The binder covers a largely basic surface on a DUF504 domain-containing protein from the TACK group. The patch takes in the target's arginine- and lysine-rich N-terminus, a loop carrying tyrosine and aspartate, a helical histidine-arginine pair and the C-terminal tail.

Target sequence: MRKRKTQEVISKALYADDPHLYTVLYRDYDQLVEESLLTFLEKEIPAHRIVAIYRDGVIVYRKGERL

Starting minibinder, 94 residues: PSFAERVKLIIESRKDLRITEALYDKDNQEYTFNVSMTPKNPKIKKILLFFEVAKNSAEIYAYYIYKSGSKKEEGFSAEDDDKKIEEILDKINQ

Backbone model:
Amino acid sequence: MRKRKTQEVISKALYADDPHLYTVLYRDYDQLVEESLLTFLEKEIPAHRIVAIYRDGVIVYRKGERL
Amino acid sequence: PSFAERVKLIIESRKDLRITEALYDKDNQEYTFNVSMTPKNPKIKKILLFFEVAKNSAEIYAYYIYKSGSKKEEGFSAEDDDKKIEEILDKINQ
């Protein structure tokens, strides 16, 4: 099982930082949705849907850069 | 060629597929291909595929949007195996 950057960022947010500062951009089928990290986790949305995570408006994870 | 290059070539070889975005995720060392698939099943409005391709393995997530409004997600895994990638794509669009 591959170690995922999203797991590291979320763990840091919950246990070493203020999770209320975090928002998540994720895929919902053909749409992109932005929500707080805590709401994202409450909905039990799979982590592979995450395309970006922001801390206080600053990106801390992005799924990739355009080739 | 790398596994990701072979997967990209497979996608490009298929008439039912179109790459809409290609990304490299340096944090996870993965290529991401966002792909639109033309459904053979007339009840399906849209099929979206998201490939996450590491050095020796791939995850493929298929999102189905039906004309009824129903929605479905499936996930598939493959190791460095071109034939398995083709089998998964054929299964998705049956």

The binder's first strand pairs with the tail through backbone hydrogen bonds to target E65 and L67, while its other strands face target R2, R4, R27, Y29, D30, H48, R49 and K63. All structures and outcomes here are computed predictions, not measurements. Each mutant is one swap on the current lead, meaning the best design so far.

## Mutant 1: E21→Y

Binder E21, in the first strand, has no consistent contact with the target. Per the model, E21→Y probably lowers affinity sharply. The mutant cannot be placed reliably on the target, so there are no contacts to explain the loss. The starting design remains the current lead.

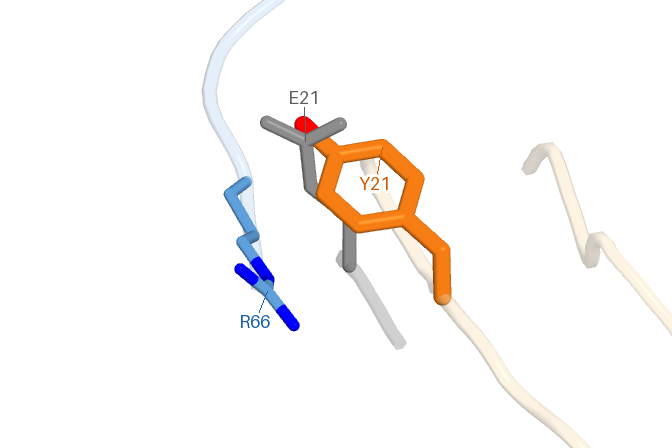
Binder E21→Y beside target R66, with the old side chain in gray, the new one in orange and the target in blue. Each close-up shows one of several predicted models, with close polar atoms joined by dashes; the text goes by what most predictions agree on, which may be fewer bonds.

## Mutant 2: K72→R

Binder K72, in the fifth strand, only grazes target Y29. The K72→R mutant is predicted to bind about as strongly as the current lead and is not kept. Arginine makes the same glancing contact, and one long, positive side chain seems to stand in for another.

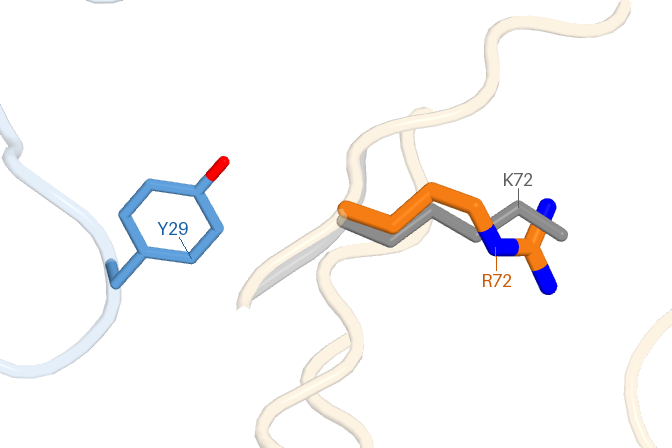
Binder K72→R with target Y29.

## Mutant 3: D25→S

Binder D25, in the first strand, hydrogen bonds to target Y61 and rests against target K63. With D25→S, the binder is expected to hold the target more strongly, and this becomes the current lead.

Serine only brushes target K63 and G64, but binder A22 now packs against target L67. A smaller, neutral residue may let the strand settle better along the tail, outweighing the lost hydrogen bond.

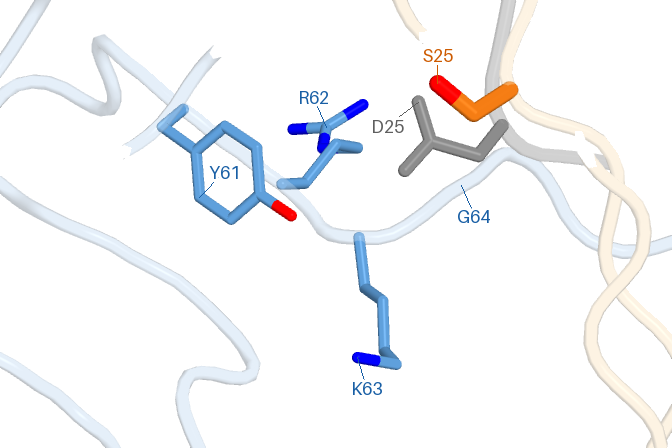
Binder D25→S with target Y61, R62, K63 and G64.

## Mutant 4: K91→E

Binder K91 sits in the second helix and makes no lasting target contact. Predicted affinity for the K91→E mutant stays about the same. Glutamate finds no partner either, which probably explains why reversing the charge matters so little. K91 stays.

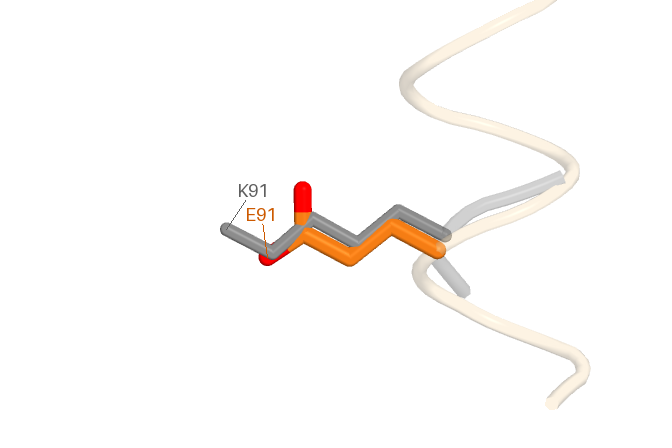
Binder K91→E, with no target residue near enough to show.

## Mutant 5: L23→I

Binder L23, in the first strand, lies along target G64, E65 and R66. The computed verdict on L23→I is that it seems to hurt binding badly.

Isoleucine keeps target G64 and E65 but loses R66, while binder L48 picks up target Y29. Branching next to the backbone may fit the tail less well than leucine's shape does. L23 stays.

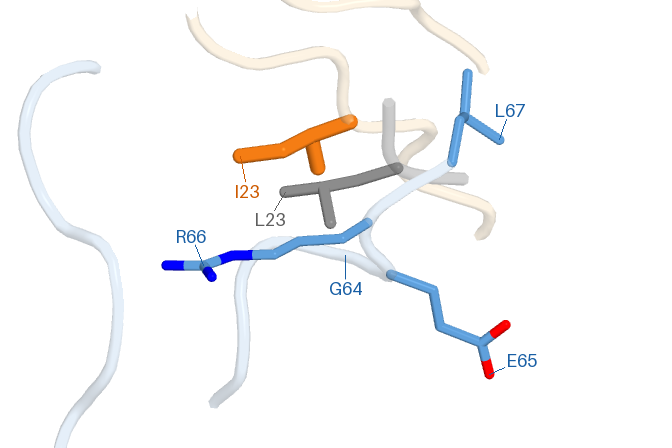
Binder L23→I with target G64, E65, R66 and L67.

## Mutant 6: N28→D

Binder N28, in the loop after the first strand, hydrogen bonds to the backbone of target K5. My guess, going by the prediction, is that N28→D strengthens binding greatly. It joins S25 in the current lead.

Aspartate makes the same hydrogen bond, so the contacts alone do not explain the gain. A plausible reason is electrostatic: it adds negative charge near target R2, K3, R4 and K5 with almost no change in shape.

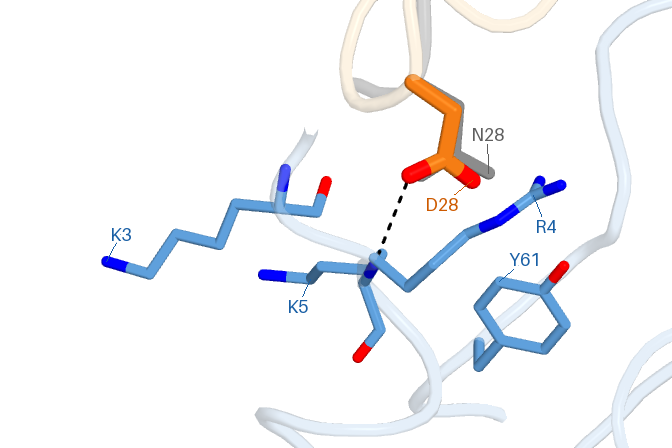
Binder N28→D with target K3, R4, K5 and Y61.

## Mutant 7: E21→L

In the current lead, binder E21 now forms a salt bridge with target R66. According to the model, E21→L probably lowers affinity, so E21 stays.

Leucine lies against target R66 but cannot pair with its charge. Since tyrosine also fares poorly here, the position may prefer an acid, although the starting design shows no steady bridge.

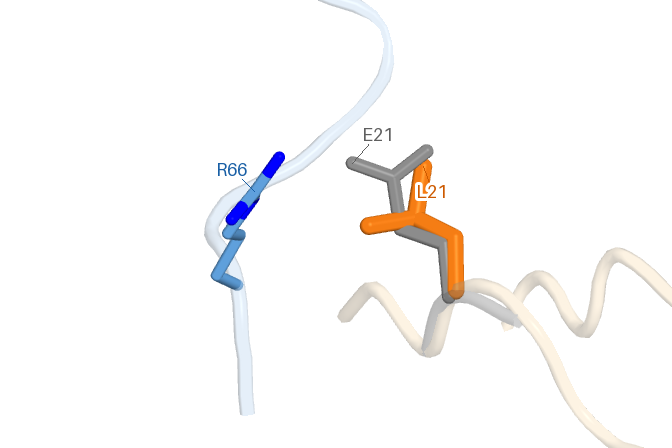
Binder E21→L with target R66.

## Mutant 8: L48→M

Binder L48, in the third strand, rests on target D30. In the modelled comparison, the L48→M mutant binds about as well as the current lead. Methionine reaches target Y29 as well as D30, but its greater flexibility may offset the added packing. The swap is not carried forward.

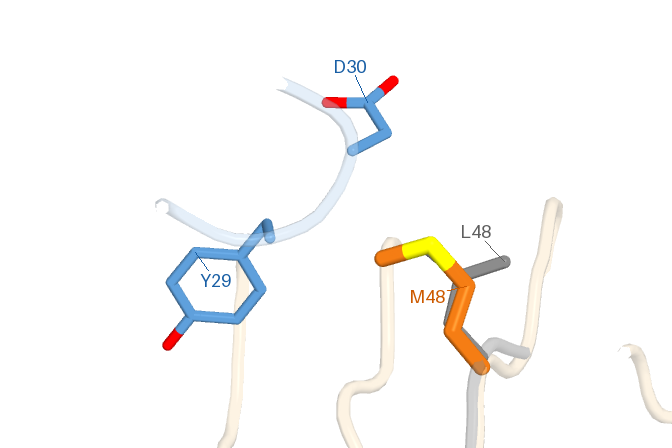
Binder L48→M with target Y29 and D30.

## Mutant 9: K72→Y

Binder K72 still just skims target Y29. If the binder takes K72→Y, it is predicted to bind much less strongly, so K72 stays.

Tyrosine has no stable target contact. Binder E73 loses its salt bridge to target R49, and binder Y63 comes against that arginine. As K72→R is tolerated, the aromatic ring or the missing positive charge may be shifting how this edge of the sheet docks.

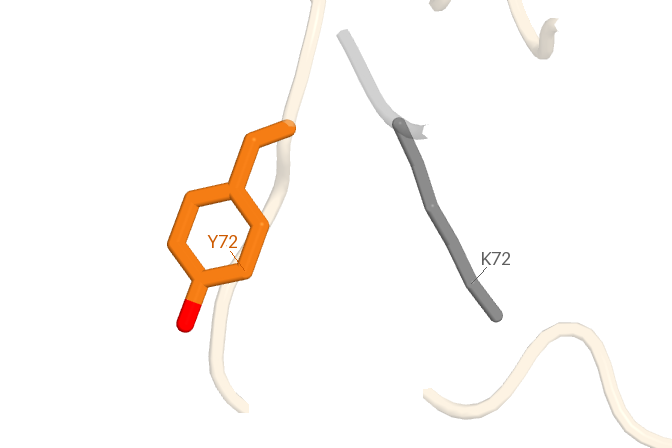
Binder K72→Y, with the old binder overlaid on the new pose and no target residue near enough to show.

## Mutant 10: T32→W

Binder T32, in the second strand, sits against target K63. Predicted affinity for the T32→W mutant drops steeply, and the swap is discarded.

Tryptophan still touches target K63, and binder Y63 gains a hydrogen bond to target R49, neither of which accounts for the drop. The indole may simply be too bulky for this spot.

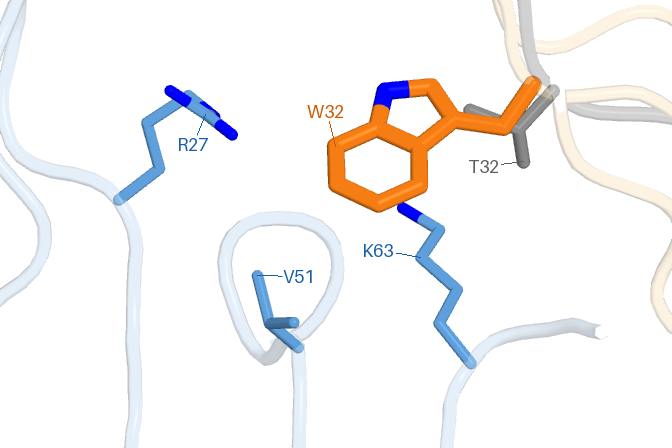
Binder T32→W with target R27, V51 and K63.

## Mutant 11: L23→N

Binder L23 continues to span target G64, E65 and R66. The model's verdict on L23→N is that it appears to do serious harm to binding, so L23 stays.

Asparagine keeps those neighbors and even adds a hydrogen bond to the backbone of target R66. Taken with the isoleucine result, this suggests that the site needs both leucine's shape and its hydrophobicity.

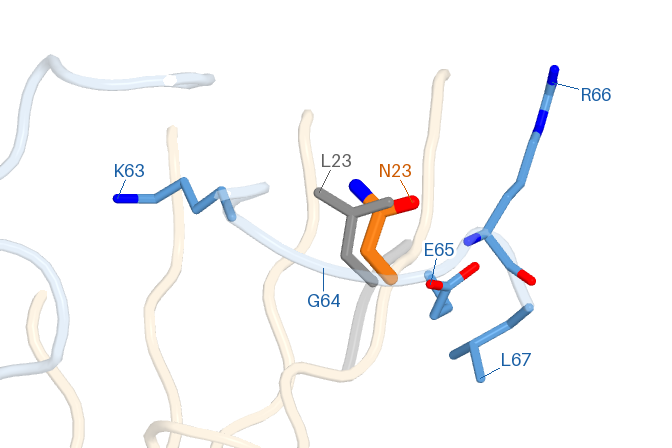
Binder L23→N with target K63, G64, E65, R66 and L67.

## Mutant 12: F50→T

Binder F50, in the third strand, leans on target R27. My reading of the prediction is that F50→T strengthens binding. It joins S25 and D28 in the current lead.

Threonine gives up target R27 and only grazes target K63, while binder E73 regains the hydrogen bond to target H48 seen in the starting design. Removing the ring may let the surrounding sheet sit more comfortably.

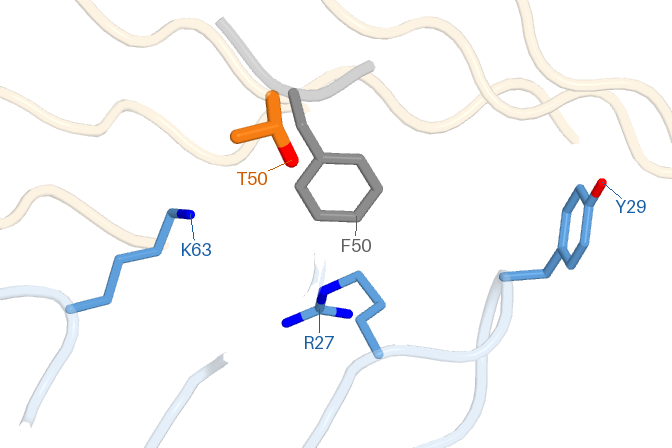
Binder F50→T with target R27, Y29 and K63.

## Mutant 13: E30→L

Binder E30, in the second strand, forms salt bridges with target R2 and R4. Per the model, E30→L probably has little effect on affinity. Leucine loses the bridges and packs against target R4, which may make up for ion pairs that are often weak near solvent. The current lead keeps E30.

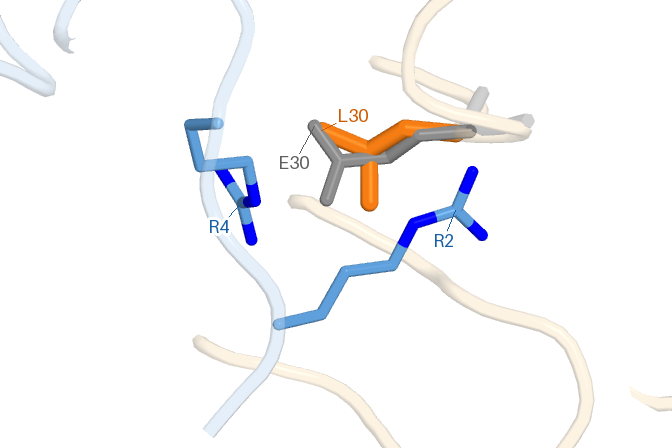
Binder E30→L with target R2 and R4.

## Mutant 14: Y61→E

The binder's own Y61, in the fourth strand, lies against target H48. The Y61→E mutant is predicted to bind far less strongly than the current lead and is dropped.

Glutamate hydrogen bonds to target H48 and pairs with target R49. However, binder E30 loses its bridge to target R2, binder E52 its packing against target K63, and binder E73 its hydrogen bond to target H48. The new acid may compete with binder E73 and pull the interface out of position.

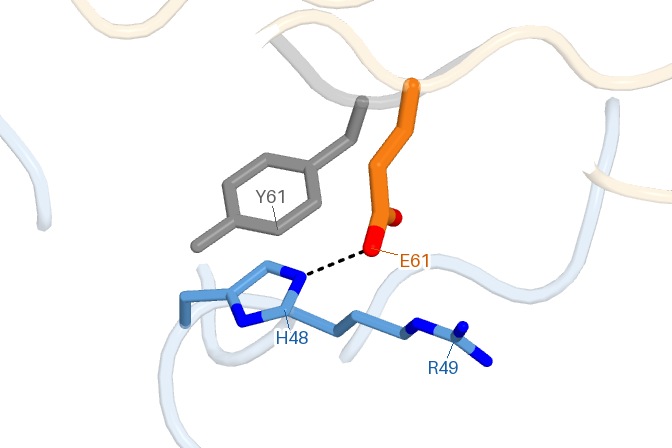
Binder Y61→E with target H48 and R49.

## Mutant 15: Y63→W

Binder Y63, also in the fourth strand, packs against target Y29. With Y63→W, the binder is expected to hold the target less strongly, so Y63 stays. Tryptophan touches target R27 as well as Y29, so lost contact is not the explanation. The larger ring may be harder to accommodate.

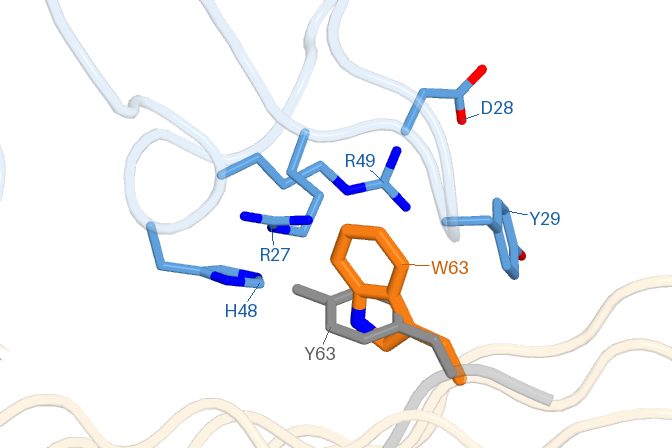
Binder Y63→W with target R27, D28, Y29, H48 and R49.

## Mutant 16: A54→E

Binder A54, in the loop after the third strand, makes only faint contact with target R2. Predicted affinity for the A54→E mutant is essentially unchanged, and the swap is not kept.

Glutamate forms salt bridges with target R2 and R4, and binder D28 now rests against target R4. Binder E30 already pairs with these arginines, so another acid may add little.

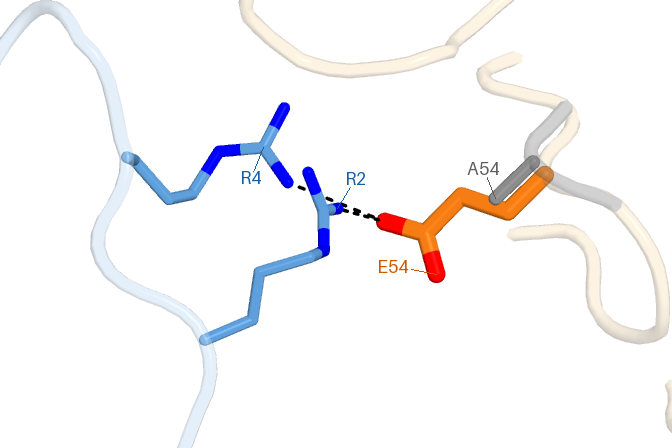
Binder A54→E with target R2 and R4.

## The best design and what this target wants

The best design is mutant 12, which carries D25→S, N28→D and F50→T. It is predicted to bind far better than the start, with a confidently modelled interface.

Final sequence: PSFAERVKLIIESRKDLRITEALYSKDDQEYTFNVSMTPKNPKIKKILLTFEVAKNSAEIYAYYIYKSGSKKEEGFSAEDDDKKIEEILDKINQ

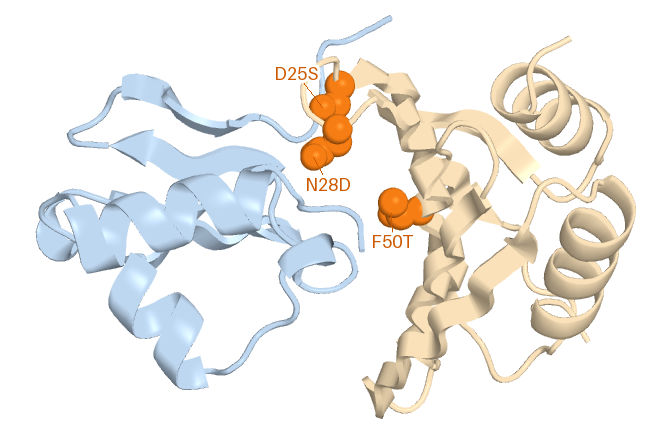
The final complex, with the target in pale blue, the binder in pale orange and the swapped side chains S25, D28 and T50 as orange spheres.

The predictions favor a binder that pairs with the target's tail through the backbones of binder A22 and Y24, with leucine between them and glutamate at position 21. Across the sheet, binder L48, Y63, I65 and K71 cover the target's Y29–D30 loop, and binder Y61 meets target H48. Binder K46 pairs with target D30, binder E52 with target R4 and K63, and binder E73 with target R49, though none of these is tested by a swap.

They also favor aspartate at binder position 28, facing the basic N-terminus, small polar side chains at 25, 32 and 50, and a long basic one at 72. Binder positions 30, 48, 54 and 91 tolerate the swaps tried.

The model argues against large aromatics at binder positions 21, 32, 50 and 72, tryptophan at 63, glutamate at 61, and isoleucine or asparagine at 23. An added contact is a poor guide on its own here, so check what each swap does to the rest of the interface.